# Minibinder variants against a Sulfolobaceae thioesterase-like protein

The target is the fluoroacetyl-CoA-specific thioesterase-like domain-containing protein from Sulfolobaceae.

Target sequence: MIVKVGESLEKTFIVKPEHSASAVSSGAVNVLSTPIMIAFMEDVSFTLAQKYLEKGKTTVGYHVDVKHLAPAPIGSEVRVKSTLIEINGKKLKFKVEAYYKDKKIGEGIHERVIVDTDEFMKRVNE

Starting binder: GLSPAFKFQMFSLADSAGTAQEMFDFVQQLLKKVKSKKDKQEVHIYFMSRFRVKFGAEENPEVYEKFKKLKEEVNQ

A model of the two together, with the target as the first chain:
Amino acid sequence: MIVKVGESLEKTFIVKPEHSASAVSSGAVNVLSTPIMIAFMEDVSFTLAQKYLEKGKTTVGYHVDVKHLAPAPIGSEVRVKSTLIEINGKKLKFKVEAYYKDKKIGEGIHERVIVDTDEFMKRVNE
Amino acid sequence: GLSPAFKFQMFSLADSAGTAQEMFDFVQQLLKKVKSKKDKQEVHIYFMSRFRVKFGAEENPEVYEKFKKLKEEVNQ
């Protein structure tokens, strides 16, 4: 089944102490770090794409352009939504958004490419 | 800075890791190819962040300790 533009997926993540800026070394405060927020967005985008791919296919990220707009404290529920907004051949572009309560705490663009899993792993191992 | 080709390899390995241990093995492998401290820190932060989200530190305490030890080595 070919994934369609407009498809979206939302996941909820609990911000754990190991997700904090101090634990990741991106700052000294006990709030969700930027690298972890991006990792949430990559996870949701990967999952969305994988739902529609044929066996033997996967996606690999190649671009992240995301702004971290507001903090989310440890213990918060962060909702992360990925929406497929463009398909160009094997390239997929996702709009990614993160929310704490009803406040947007992050947003941006994430791009992934569809690859044959076995063929790609052979290239990685060469 | 990390080249686009290296970043693609980095993203690819993180996406391909099927276990927490495999994620750690990949970061060790990649760090051997990186010279500058700043670039090593970037690679480590990326992989540890993906590990935390994909596999979980509490669920994988032994691998988490390896990542923390590696952080100390990279920061030297």

All structures and effects on binding are a prediction model's presumably reasonable guesses, not measurements.

1. The first swap in the binder is D15E. In the starting design, the initial baseline, D15 on helix 1 rests against target V60, hydrogen-bonds to the G61 backbone and forms a salt bridge with R112. The design comes out behind in the prediction, with no reliable binding pose. Since the charge is kept, glutamate's extra length probably spoils the fit.

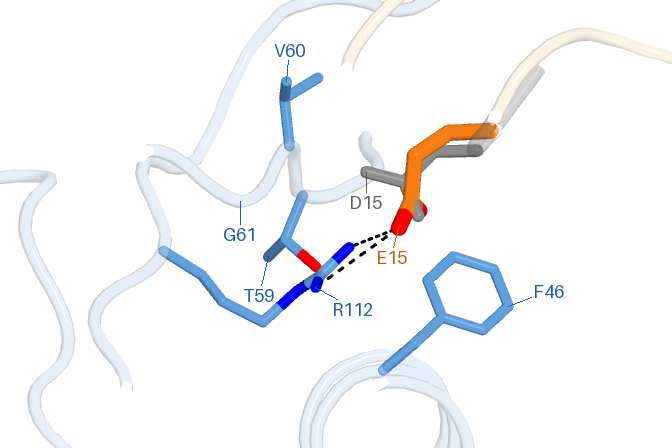
D15E with target F46, T59, V60, G61 and R112, showing the old side chain in gray, the new one in orange and target residues in blue. Here and below, any dashes link polar atoms that lie close in one sampled model; the text goes by what most predictions agree on, which may be fewer bonds.

2. S49E and R50N change helix 3, where S49 touches target P35, and R50 lies against target A39 and forms a salt bridge with E42. The calculation disfavors the pair and cannot place the binder with confidence. Removing a positive charge and adding a negative one near target E42 may both hurt.

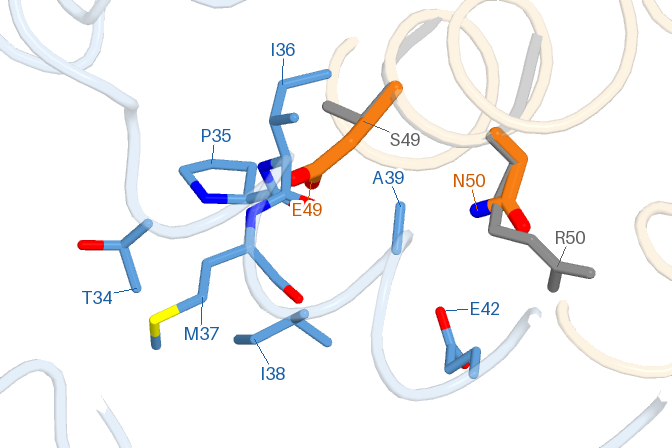
S49E and R50N laid onto the baseline pose, near target P35, A39 and E42.

3. R50K alters the partner of target A39 and E42, while A57L alters a loop residue touching target E18. This design falls behind the baseline in the prediction. Its pose is uncertain. Lysine may not reproduce arginine's pairing geometry, or leucine may crowd the loop.

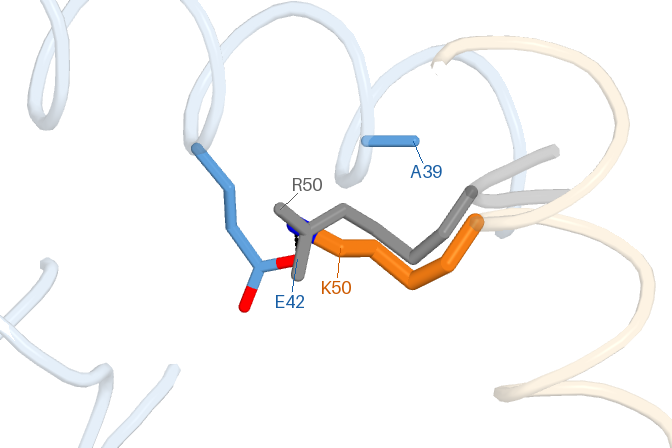
R50K with target A39 and E42.

4. S49E, beside target P35, is now combined with Y64F on helix 4, where the tyrosine only grazes target E18. The combination is disfavored by the calculation, and no dependable pose emerges. The glutamate shared with design 2 is a plausible cause, though neither design isolates it.

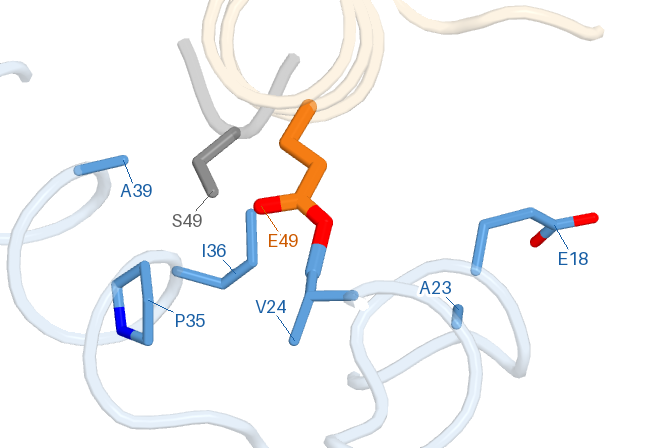
S49E near target V24, P35, I36 and A39.

5. I45T replaces a helix 3 isoleucine that leans on target P35. The prediction puts it behind and leaves its placement unresolved. Threonine is smaller and more polar, so it probably covers the nonpolar proline ring less well.

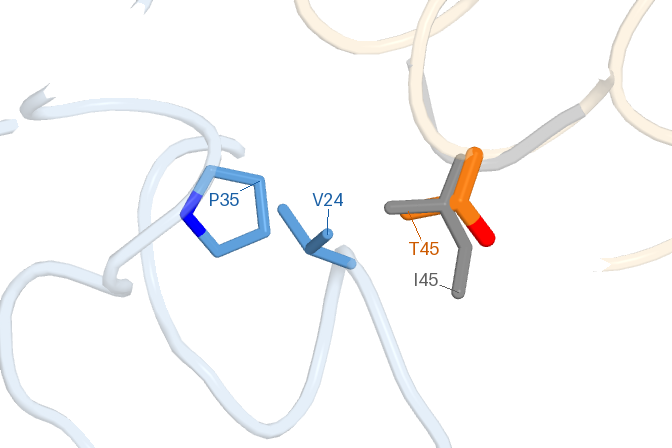
I45T with target V24 and P35.

6. S49Y puts an aromatic ring in place of the serine facing target P35. The swap is disfavored by the calculation. No convincing pose is found, which suggests that helix 3 runs too close to the target here to admit a large side chain.

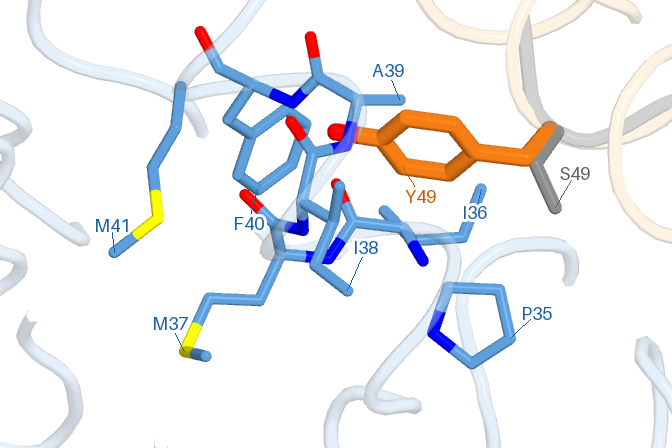
S49Y laid onto the baseline pose, near target P35, I36, A39 and F40.

7. F11M and R52Q are made together. On helix 1, F11 lies against target G61 and Y62. On helix 3, R52 touches target E18 and I36 and hydrogen-bonds to the backbone of E18 and A23. The design comes out far ahead in the prediction and becomes the baseline, carrying both swaps forward. M11 keeps the same partners, while Q52 retains the contacts with target E18 and I36, loses the A23 bond and adds H19. Elsewhere, binder I45, Y64 and K71 gain contacts with target S25, E18 and the S22 backbone, respectively, while binder F8 and Y46 lose packing against target V113 and E42. Less bulky side chains may let the binder settle more closely, but neither swap can be credited alone.

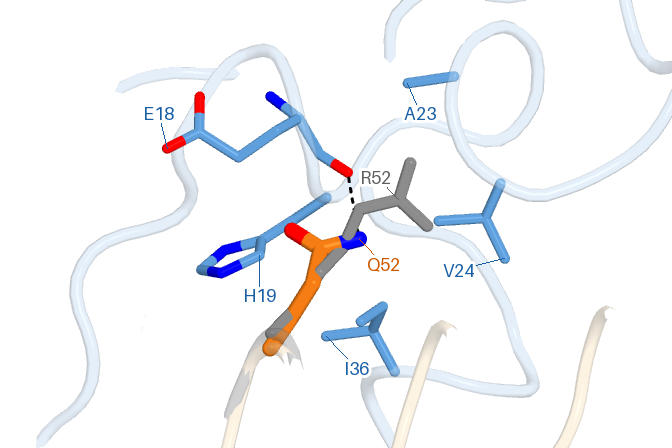
R52Q with target E18, H19, A23, V24 and I36.

8. S49N changes the serine now touching target P35 and I36. E58Y changes a loop glutamate that forms a salt bridge with target K16 but also lies near the like-charged E18. The calculation strongly disfavors this design and yields no trustworthy pose. Crowding at binder position 49 or the loss of the salt bridge could be responsible.

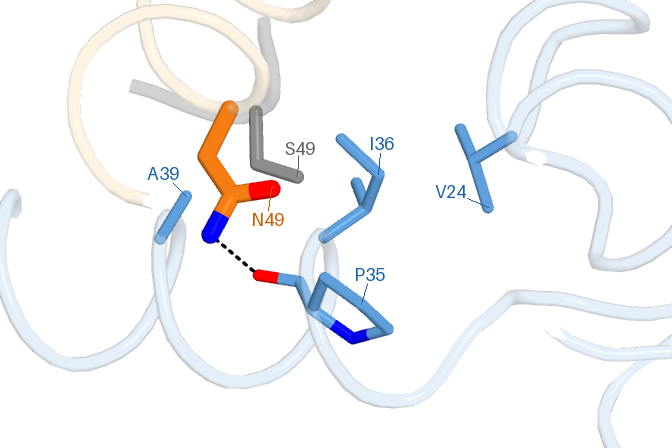
S49N with target V24, P35, I36 and A39.

9. M11Q puts a polar side chain of similar length where methionine meets target G61 and Y62. It comes out behind in the prediction. Q11 keeps target G61 but loses Y62, and binder Y46 loses its hydrogen bond to target E42. This patch of target strand seems to prefer a nonpolar partner.

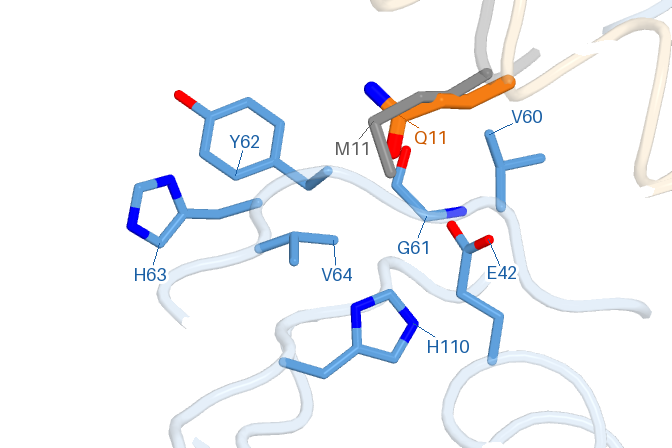
M11Q near target E42, G61 and Y62.

10. S49V and R50E replace the serine against target P35 and I36 and the arginine against target A39 and E42. In the prediction the pair lands far behind, without a settled pose. The charge reversal probably turns a salt bridge into repulsion, and branched valine may also fit poorly.

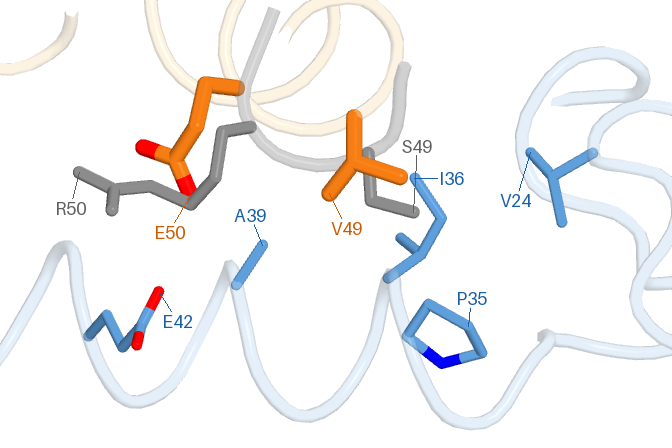
S49V and R50E near target P35, I36, A39 and E42.

11. D15L replaces the aspartate that meets target V60, G61 and R112. V53M lengthens a helix 3 valine nestled among target I36, A39, F40 and D43. The design is heavily disfavored by the calculation, and its contacts cannot be read reliably. Leucine can make neither the aspartate's hydrogen bond nor its salt bridge, and methionine may overfill the valine's site.

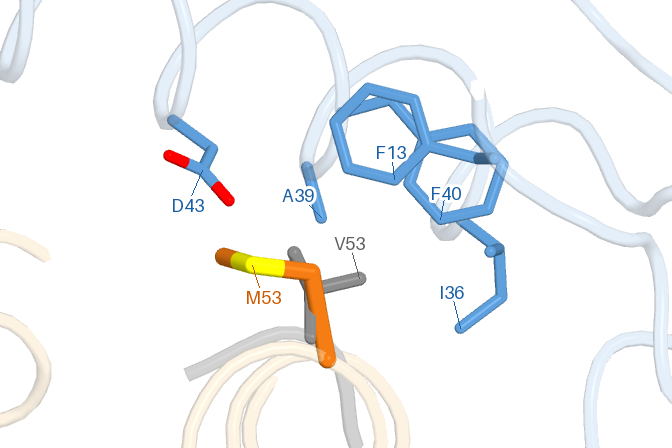
V53M with target F13, I36, A39, F40 and D43.

12. Q29R changes a helix 2 residue with no consistent target contact. K71H changes a helix 4 lysine that hydrogen-bonds to the backbone of target S22, A23 and S25. The design comes out behind in the prediction. R29 bonds to the target V124 backbone, and binder F26 also reaches V124, but H71 merely rests against target S25. Binder I45 and Y64 lose target S25 and E18, respectively. The lost lysine bonds may outweigh the gains, as histidine is shorter and mostly uncharged.

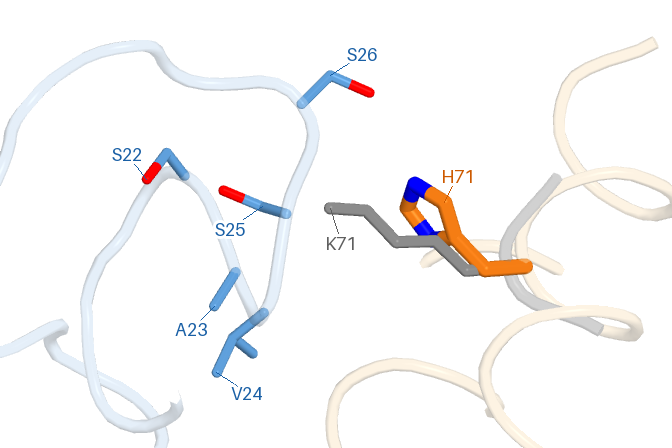
K71H near target S22, A23 and S25.

13. S12A removes the hydroxyl from a helix 1 serine touching target F120. The prediction puts it about level with the baseline, so the swap is not kept. A12 holds the same contact, and binder F8 gains one with target F120. The hydroxyl appears to contribute little.

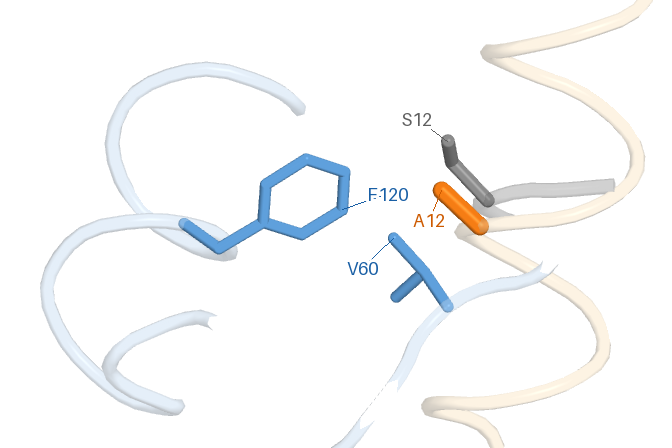
S12A with target V60 and F120.

14. M11H replaces the methionine on target G61 and Y62, and Q52N shortens the glutamine against target E18, H19 and I36. The calculation disfavors the pair by a wide margin. H11 keeps target G61, loses Y62 and hydrogen-bonds to E42, which loses its bond from binder Y46. N52 keeps the backbone bond to target E18 but no longer reaches H19, and binder F8 regains target V113. Reduced nonpolar packing at either swapped position may explain the result.

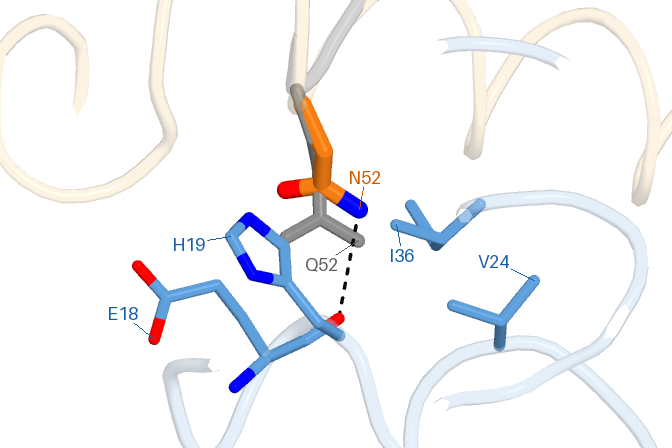
Q52N with target E18, H19, V24 and I36.

15. S49W introduces tryptophan where serine faces target P35 and I36. It comes out far behind in the prediction, with no clear placement on the target. Lack of room is the likely reason, consistent with every larger residue tried here.

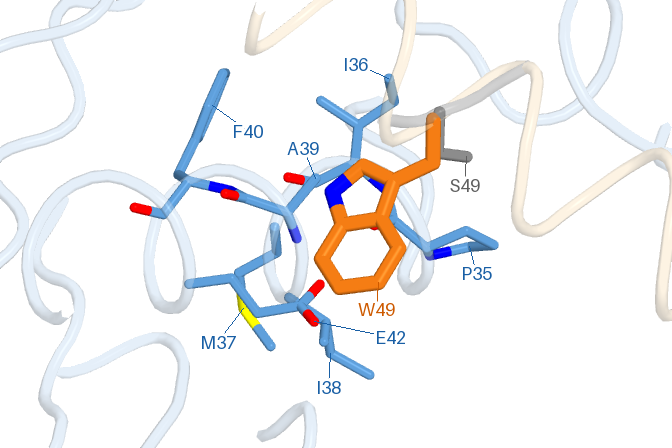
S49W laid onto the baseline pose, near target P35, I36, A39 and F40.

16. Q52L replaces the glutamine that touches target E18, H19 and I36 and hydrogen-bonds to the E18 backbone. The swap is favored by the calculation and joins the baseline. L52 still lies against target E18 and I36, without the hydrogen bond or the H19 contact. Nonpolar packing against I36 and the carbon stem of E18 may be worth more than the bond, since a polar group must shed water to enter an interface.

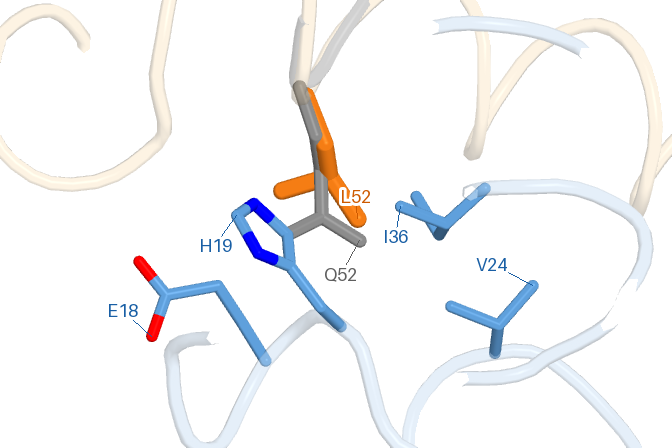
Q52L with target E18, H19, V24 and I36.

17. L13V shortens a helix 1 leucine touching target V124, and V53L enlarges the valine among target I36, A39, F40 and D43. The prediction places this design far behind the baseline. Binder V13 hardly reaches target V124, L53 trades target I36 for F13, and binder Y46 loses its bond to target E42. A gap at one site or crowding at the other could account for it.

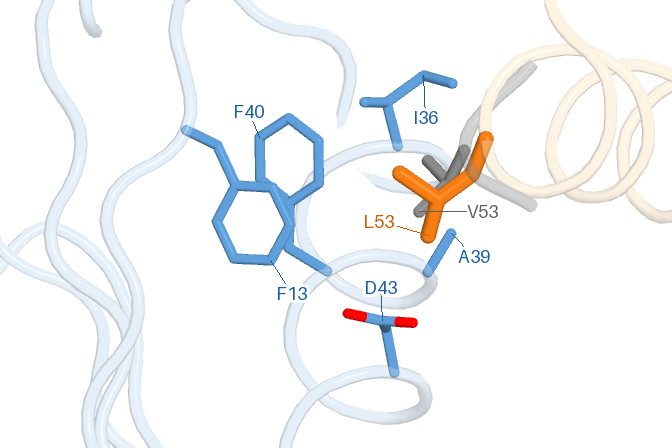
V53L with target F13, I36, A39, F40 and D43.

The best overall is design 16, which carries F11M and R52L relative to the start. It comes out far ahead of the starting binder in the prediction, with a confidently modelled interface.

Final binder: GLSPAFKFQMMSLADSAGTAQEMFDFVQQLLKKVKSKKDKQEVHIYFMSRFLVKFGAEENPEVYEKFKKLKEEVNQ

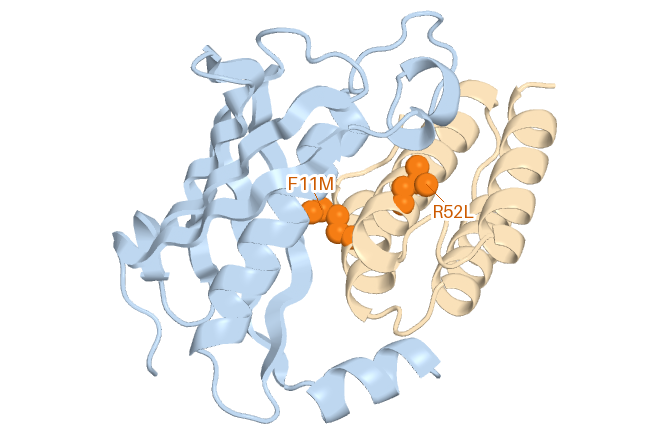
The final complex, with the target in pale blue, the binder in pale orange and the side chains changed by F11M and R52L as orange spheres.

The predictions favor a binder that meets this target mainly through helices 1 and 3. On helix 1, they favor nonpolar M11 against target G61 and Y62, and short, acidic D15 for the target's G61 backbone and R112. Binder F8 adds nonpolar contact with target V60 and Y62, as L13 does with target V124. Binder position 12 accepts serine or alanine.

On helix 3, the favored pattern is hydrophobic I45 and small S49 over target P35, arginine at 50 for target E42, leucine at 52 against target I36, and compact V53 beside target A39 and F40. The best design also keeps hydrogen bonds from binder Y46 to target E42 and from binder K71 to the target backbone around S22.

The predictions argue against bulk at binder position 49, polar replacements at 11 or 45, and a longer acid at 15. Less certainly, because the evidence comes from paired swaps, they also argue against replacing R50 or K71, shortening L13 or enlarging V53.